Side-chain swaps in a nanobody against a Sulfuracidifex UPF0033 protein

The target is a UPF0033 domain-containing protein from Sulfuracidifex.

Target sequence: MEEMDLTSLECPGPFMKVATKLMTEKNLELRVMFKDARCRSMILDAAKLIKCEILEDKNENGIFVIAIKKNGSVEDGSQKDIKLGGC

Starting nanobody, numbered sequentially along the chain: QVQLVESGGGLVQAGGSLRLSCAASGRSVSDMFVGWFRQAPGKERESVAAIWGGDGPTHYADSVKGRFTISRDNSKNTVYLQMNSLKPEDTAVYYCAALDYDLERGTVKGYYWGQGTQVTVSS

Predicted complex (target, then binder):
Amino acid sequence: MEEMDLTSLECPGPFMKVATKLMTEKNLELRVMFKDARCRSMILDAAKLIKCEILEDKNENGIFVIAIKKNGSVEDGSQKDIKLGGC
Amino acid sequence: QVQLVESGGGLVQAGGSLRLSCAASGRSVSDMFVGWFRQAPGKERESVAAIWGGDGPTHYADSVKGRFTISRDNSKNTVYLQMNSLKPEDTAVYYCAALDYDLERGTVKGYYWGQGTQVTVSS
């Protein structure tokens, strides 16, 4: 599991880093830490749109901790000829 | 609401240069995450470069570091990708994509993708 301590970043920085990984990597297990409730909400929104699984969603002493699993295979159809790579 | 209009793609010889533009409307690029992604036939999409906020971090794929530069002009509401020293392996459809979020509400309203522009690098 990859871990990212993003507590020094202001929102939406943590959201940007998480979203970039989710949009790019096919398979991912990621735990992130940050300090802003707005970024928690945006990360959860993005995870839902990308169909990721939320493994952990906690607040520890004012630090949000979210763990996300991307299962991959969203565009992994054996019928790639029908669509140009998904989406 | 949000629209992304890409331009600058085309056919170029190896070693050549192209500049892609992504003109946004409906929202300021300073309020969005804007990135360039590419997808070659038979390959997974990959992030090429991204830019965020006023002084936000930039990201470059290892395969383009030192050759590509992302930049932003807020007065023209446009994001650029300067591509130098192009190689045949850079051949792909390049997409501009943006995340439309509301920072005050902490929401993501959606993802917007341009239609893509073909970049073909001949040897």
């Amino acid at each position: 599991m990859e871990e990212m301590d993003l507590t020094s970043l202001e929102c939406p920085g943590p959201f940007m880093k998480v979203a970039t990984k989710l949009m790019t990597e096919k398979n991912l297990e990621l735990r992130v830490m940050f300090k802003d409730a707005r970024c928690r909400s945006m990360i959860l929104d993005a995870a839902k749109l990308i169909k990721c699984e939320i493994l952990e969603d906690k607040n520890e002493n004012g630090i949000f901790v979210i763990a996300i699993k991307k299962n991959g295979s969203v565009e992994d159809g054996s019928q790639k000829d029908i669509k140009l790579g998904g989406c | 609401q949000v629209q992304l209009v890409e331009s600058g793609g085309g056919l170029v010889q190896a070693g050549g240069s192209l500049r892609l533009s992504c003109a946004a409307s409906g929202r300021s690029v300073s309020d969005m995450f804007v990135g360039w992604f590419r997808q070659a036939p038979g390959k997974e999409r990959e992030s090429v470069a991204a830019i965020w906020g006023g002084d936000g971090p930039t990201h470059y794929a290892d395969s383009v570091k030192g050759r590509f530069t992302i930049s932003r002009d807020n007065s023209k509401n446009t994001v650029y990708l300067q591509m130098n020293s192009l190689k045949p392996e850079d051949t792909a459809v390049y997409y501009c994509a943006a995340l439309d979020y509301d920072l005050e509400r902490g929401t993501v309203k959606g993802y917007y993708w341009g239609q893509g522009t073909q970049v073909t690098v001949s040897s």

All structures and effects described here come from computation, and none has been measured.

Trial 1 combines L99I and T107N in the binder's CDR3. L99 packs against target M23, while T107 only grazes target M42 and D45. The pair is predicted to be damaging, so the starting design remains the baseline. Both new residues keep the old partners, which leaves the loss unexplained and neither swap singled out.

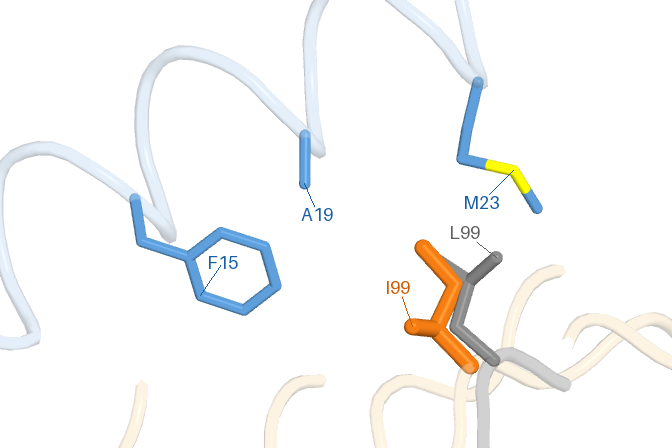
L99I near target F15, A19 and M23, with the old binder laid onto the new pose, the old side chain gray, the new one orange and target residues blue. Throughout, dashed lines are the polar contacts of just the one model drawn; only those that persist from model to model count as bonds in the text.

Trial 2 makes G106Y in CDR3, where the glycine backbone hydrogen-bonds to target S41. Predicted affinity increases, and this becomes the baseline. The bond to S41 is gone, but the tyrosine packs against target C11, R38 and M42. Its ring probably covers surface that glycine, with no side chain, leaves bare.

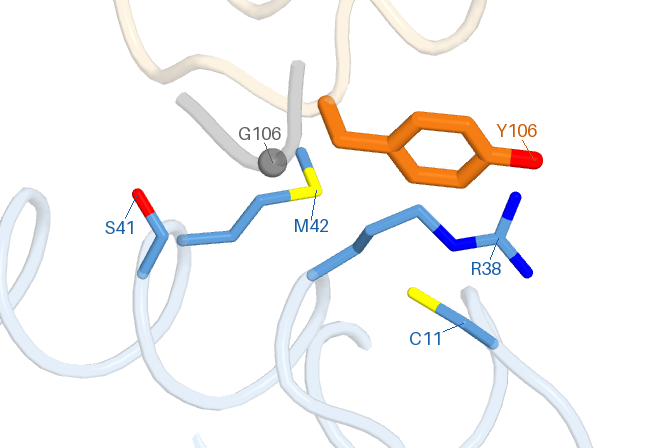
G106Y with target C11, R38, S41 and M42.

Trial 3 pairs F33Y in CDR1 with Y106H. F33 lies against target A19, T20 and M23, and Y106 against C11, R38 and M42. The combination is computed to be unfavorable and is dropped. Y33 loses A19, and H106 loses C11 while recovering the backbone bond to S41. Binder S47 also gains a hydrogen bond to the backbone of target T24. The lost packing may outweigh these bonds, though either swap could be responsible.

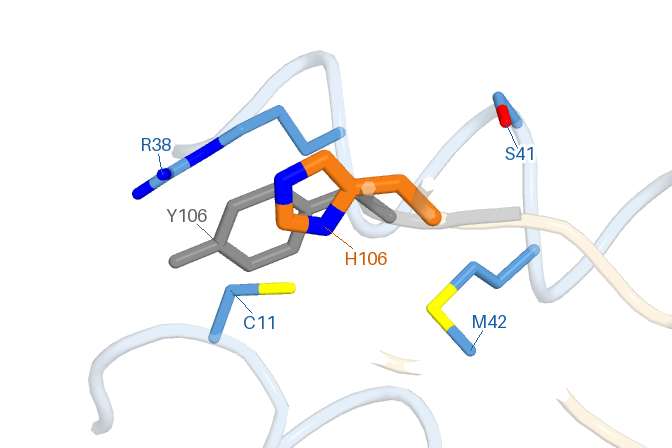
Y106H with target C11, R38, S41 and M42.

Trial 4 makes F33L alone, replacing the ring that rests on target A19, T20 and M23. The swap is predicted to be advantageous and enters the baseline. Leucine keeps A19 and M23 but releases T20. Binder L99 trades target M23 for F15 and A46, and binder V108 loses its backbone bond to target D45. A smaller hydrophobic side chain may let the nanobody settle more comfortably against these helices.

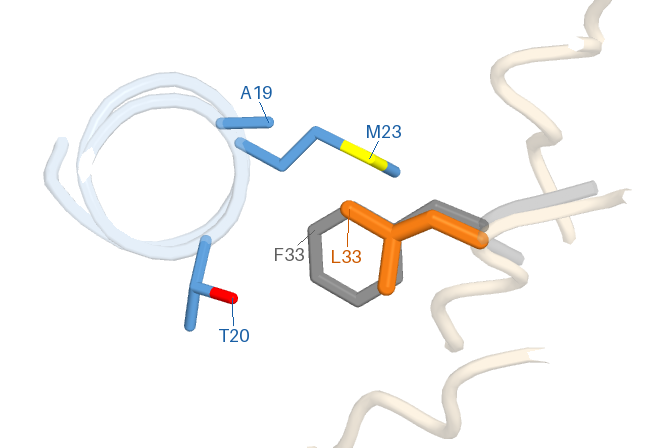
F33L with target A19, T20 and M23.

Trial 5, Y101F, removes the hydroxyl from a CDR3 ring that packs against target F15. It is predicted to be tolerated, without a gain, so Y101 stays. Phenylalanine keeps the contact, suggesting that the hydroxyl contributes little. Elsewhere, binder L103 picks up F15 and binder H59 loses target T20.

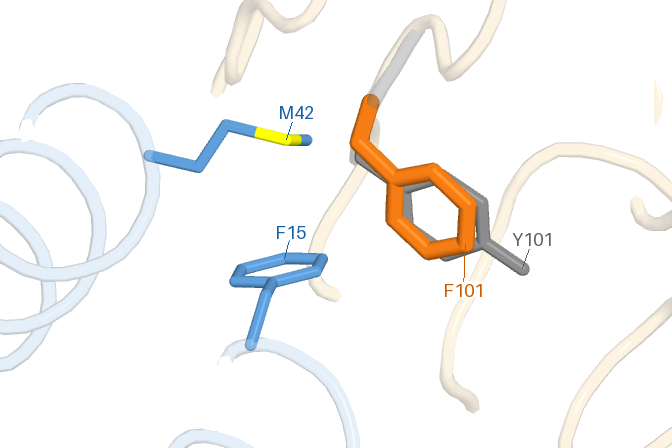
Y101F with target F15 and M42.

Trial 6 combines D31N in CDR1 with T107R in CDR3. D31 has no stable target contact, and T107 only brushes target M42. Predicted affinity increases, and both swaps join the baseline. N31 still has no steady partner, whereas R107 forms a salt bridge with target D45. Binder V108 regains its backbone bond to D45, and L99 moves from target F15 and A46 to I50. The new charge pair is a plausible cause, but neither swap is tested alone.

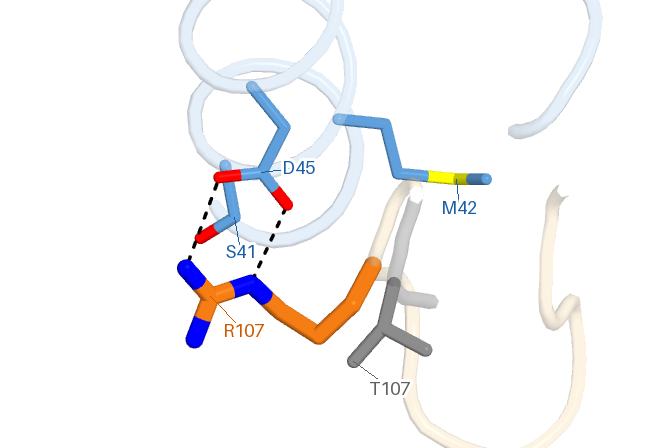
T107R with target S41, M42 and D45.

Trial 7 makes Y111L in CDR3, where the tyrosine packs against target L49 and I50. Predicted affinity is essentially unchanged, and the baseline stands. Leucine keeps both partners, so an aliphatic side chain seems adequate on this hydrophobic patch. The pose shifts, however: binder F37 reaches target V74, binder R45 and Y106 make backbone hydrogen bonds to target S73 and S41 respectively, and L99 loses I50.

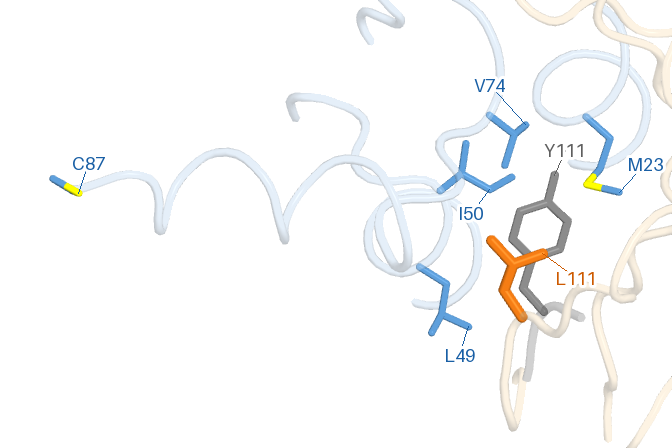
Y111L with target M23, L49, I50, V74 and C87.

Trial 8 pairs G54N in CDR2 with K109T in CDR3. G54 has no lasting target contact, and K109 just skims target L49. The pair is computed to be neutral and is not kept. Both positions remain as peripheral as before. Binder S47 gains a bond to the backbone of target T24 and binder T58 meets target T20, with no evident benefit.

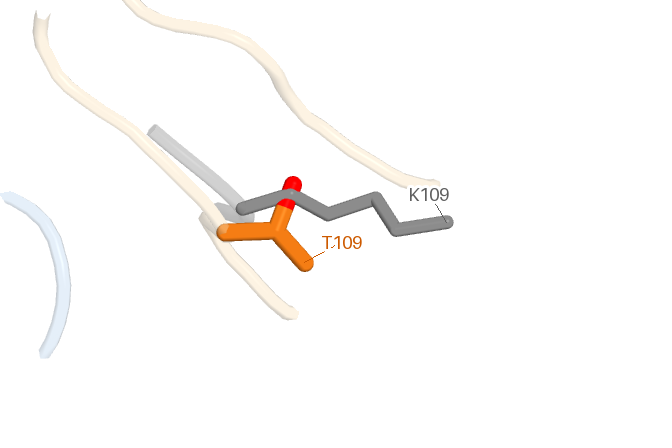
K109T, with no target residue close enough to draw.

Trial 9, D100S, removes a negative charge from a CDR3 position with no steady target partner. The swap is predicted to be tolerated, and the baseline keeps D100. Serine finds no partner either, which probably explains the indifference.

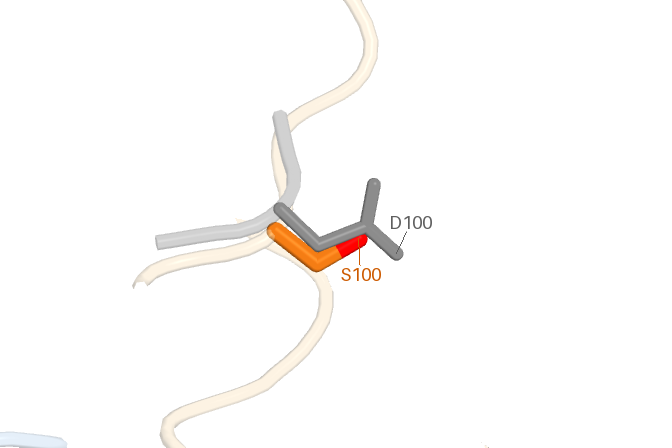
D100S, with no target residue within drawing range.

Trial 10 makes K109T by itself, shortening the lysine that grazes target L49. Predicted affinity holds level, so K109 stays. Threonine touches L49 just as lightly, and binder V108 adds a contact with target A46. The lysine's charge appears dispensable.

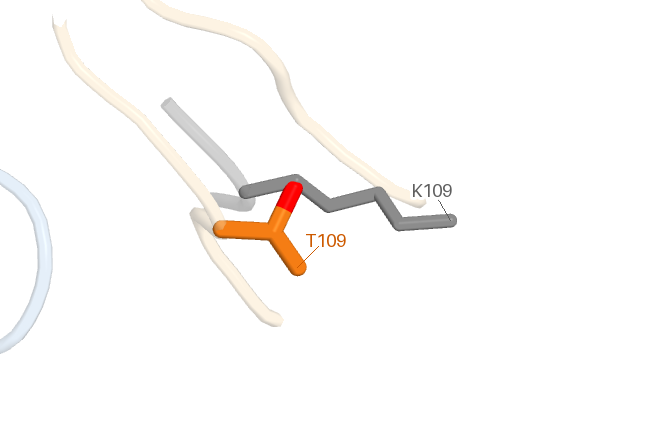
K109T on its own, with no target residue near enough to show.

Trial 11 makes D55T in CDR2, where the aspartate has only a glancing contact with target M16. The effect is computed to be negligible, and the swap is set aside. Threonine stays equally marginal, probably too far out to add useful packing.

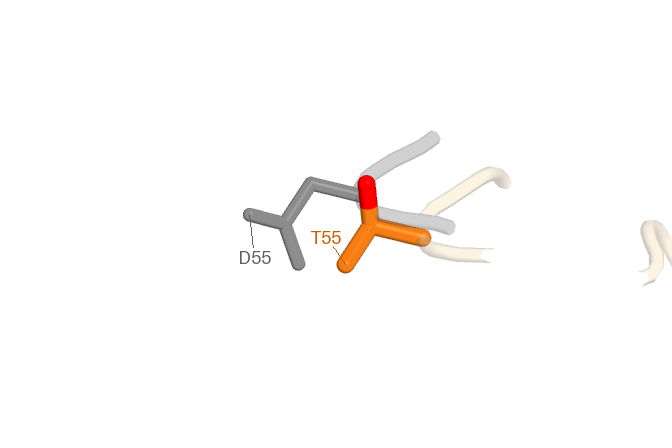
D55T, with no target residue close enough to draw.

Trial 12, E104D, shortens an acidic CDR3 side chain that makes no consistent target contact. It is predicted to be tolerated and leaves the baseline as it is. Aspartate keeps the charge and likewise engages nothing on the target.

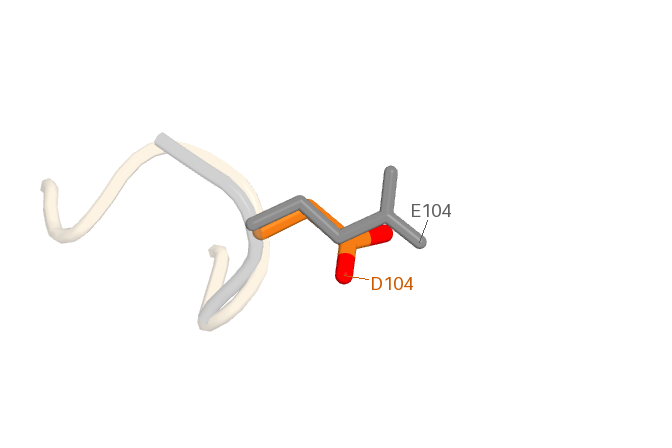
E104D, with no target residue within drawing range.

Trial 13 makes Y106F. In the current baseline, Y106 packs against target C11, R38 and M42 and also hydrogen-bonds to R38. Predicted affinity stays about the same, and tyrosine is retained. Phenylalanine preserves the packing without the hydrogen bond, so the benefit at this position probably comes mostly from the ring.

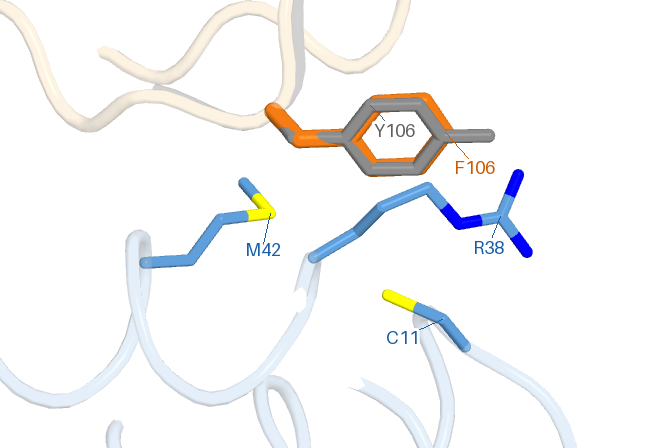
Y106F with target C11, R38 and M42.

Trial 14, Y111G, removes the side chain that covers target L49 and I50. Predicted affinity decreases, and Y111 stays. Glycine loses I50 and scarcely reaches L49, and a new contact between binder P57 and target M16 does not compensate. Since leucine is tolerated here, the position seems to need hydrophobic bulk, though not necessarily a ring.

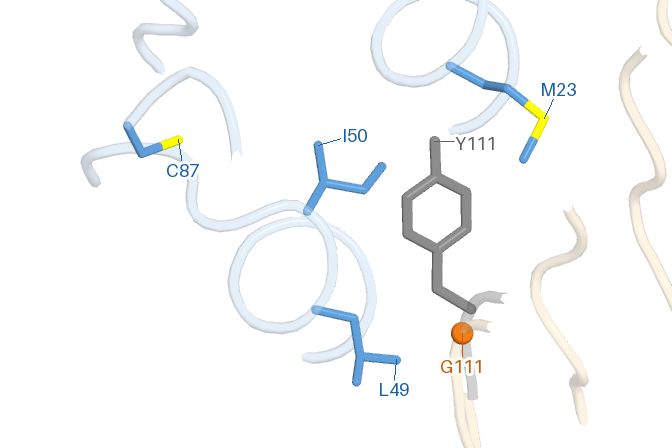
Y111G with target M23, L49, I50 and C87.

Trial 15 makes V108D in CDR3. The valine nestles among target F15, M42, D45 and L49, and its backbone hydrogen-bonds to D45. The swap is predicted to be severely damaging and is discarded. The variant cannot be placed on the target with confidence, so its contacts are unknown. In the earlier pose, aspartate would bury a charge among hydrophobic residues and beside the like-charged D45, a likely reason for the large loss.

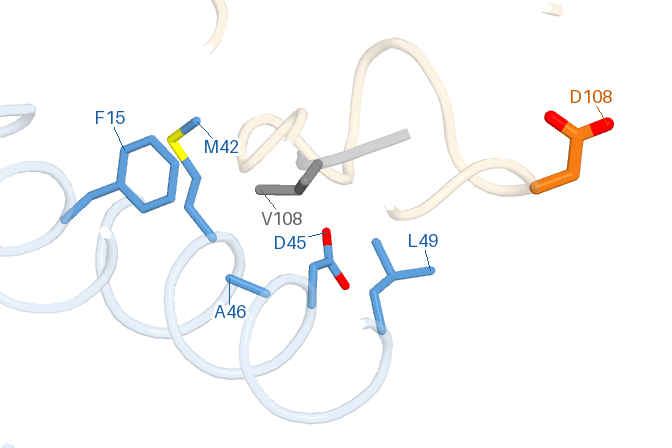
V108D laid onto the earlier design's pose, with target F15, M42, D45, A46 and L49.

Trial 16, Y101W, enlarges the ring that rests on target F15. The swap is computed to be unfavorable, and the baseline keeps Y101. Tryptophan holds F15 and adds target M42, so the contacts alone do not explain the decline. The larger ring may crowd a space that suits tyrosine and phenylalanine.

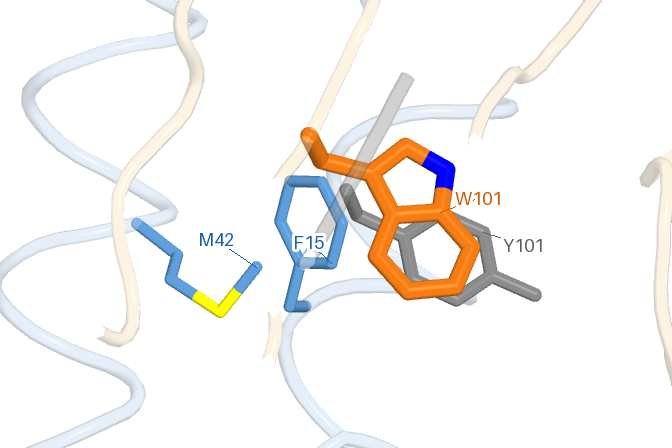
Y101W with target F15 and M42.

Trial 17 makes H59F in CDR2, where the histidine packs against target T20 and T24. It is predicted to be tolerated but brings no gain and is not adopted. Phenylalanine keeps only T24, while binder S47 gains a bond to that residue's backbone. These small changes may offset each other.

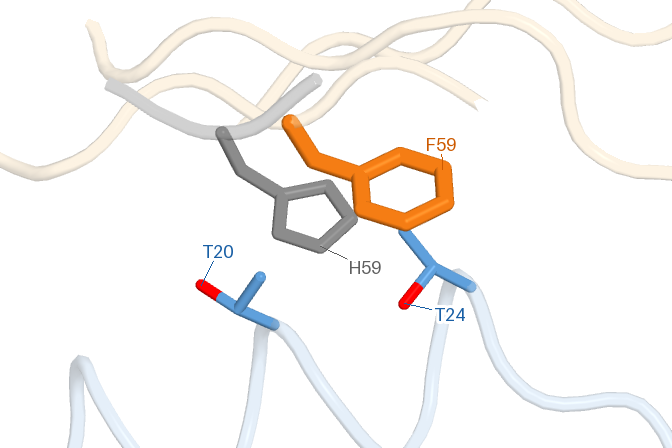
H59F with target T20 and T24.

Trial 18 combines L33F and Y106G, restoring two starting residues. L33 touches target A19 and M23, while Y106 covers C11, R38 and M42 and bonds to R38. Predicted affinity decreases, and the baseline stands. F33 regains T20, and G106 is left with only its backbone bond to S41. The pose shifts, bringing binder P57 onto target M16 and Y101 onto M42. The loss agrees with trials 2 and 4, though it cannot be divided between the swaps.

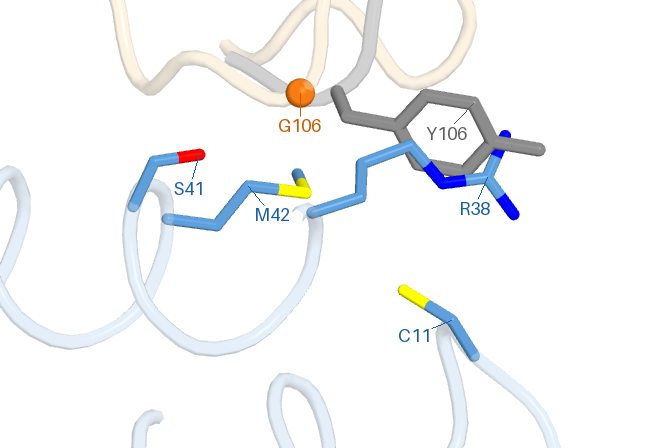
Y106G with target C11, R38, S41 and M42.

Trial 19 makes L103F in CDR3, where the leucine packs against target P12 and M42. The swap is computed to be neutral, so L103 stays. Phenylalanine keeps both partners and extends to target F15 and M16. There appears to be room for a ring, but the wider contact brings no predicted gain.

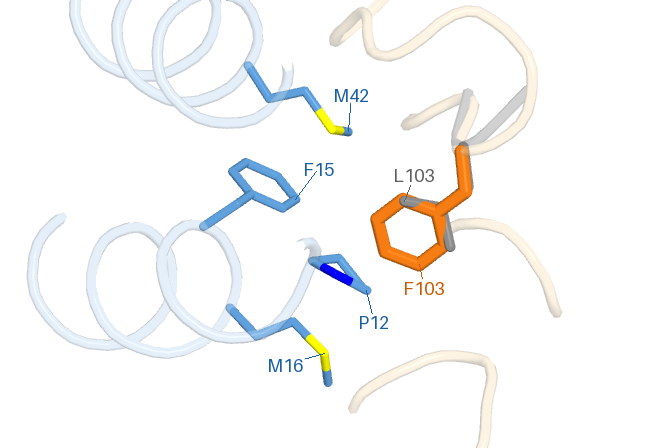
L103F with target P12, F15, M16 and M42.

The best design overall is the baseline set in trial 6, carrying D31N, F33L, G106Y and T107R. Its predicted affinity is far higher than that of the starting nanobody, and its interface is modelled with confidence.

Final sequence: QVQLVESGGGLVQAGGSLRLSCAASGRSVSNMLVGWFRQAPGKERESVAAIWGGDGPTHYADSVKGRFTISRDNSKNTVYLQMNSLKPEDTAVYYCAALDYDLERYRVKGYYWGQGTQVTVSS

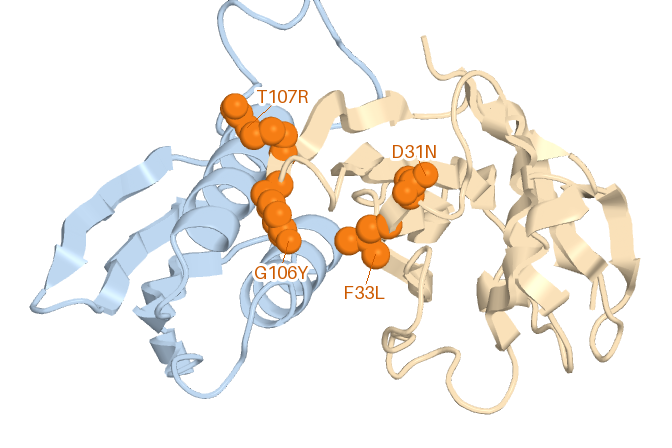
The whole final complex, with the target pale blue, the binder pale orange and the side chains that differ from the start as orange spheres.

For this target, the predictions favor hydrophobic coverage of a largely helical face, supplied mainly by CDR3. They favor a compact nonpolar residue at binder position 108, where valine sits among target F15, M42, D45 and L49. Position 106 does best with tyrosine or phenylalanine over C11, R38 and M42, and position 111 with tyrosine or leucine over L49 and I50. Tyrosine or phenylalanine suits 101 against F15, and leucine or phenylalanine suits 103 against P12 and M42. At 33, leucine is preferred to phenylalanine against A19 and M23. Arginine at 107 pairs with target D45, although its benefit is seen only alongside N31.

Binder F37 on target M23, E44 paired with K26, and W52 on F15, M16 and A19 with a hydrogen bond to T20 also support the modelled interface, but are never varied. The swaps tried at peripheral positions 54, 55, 100, 104 and 109 make little difference. The predictions argue against glycine at 106 or 111, tryptophan at 101 and, most strongly, a negative charge at 108.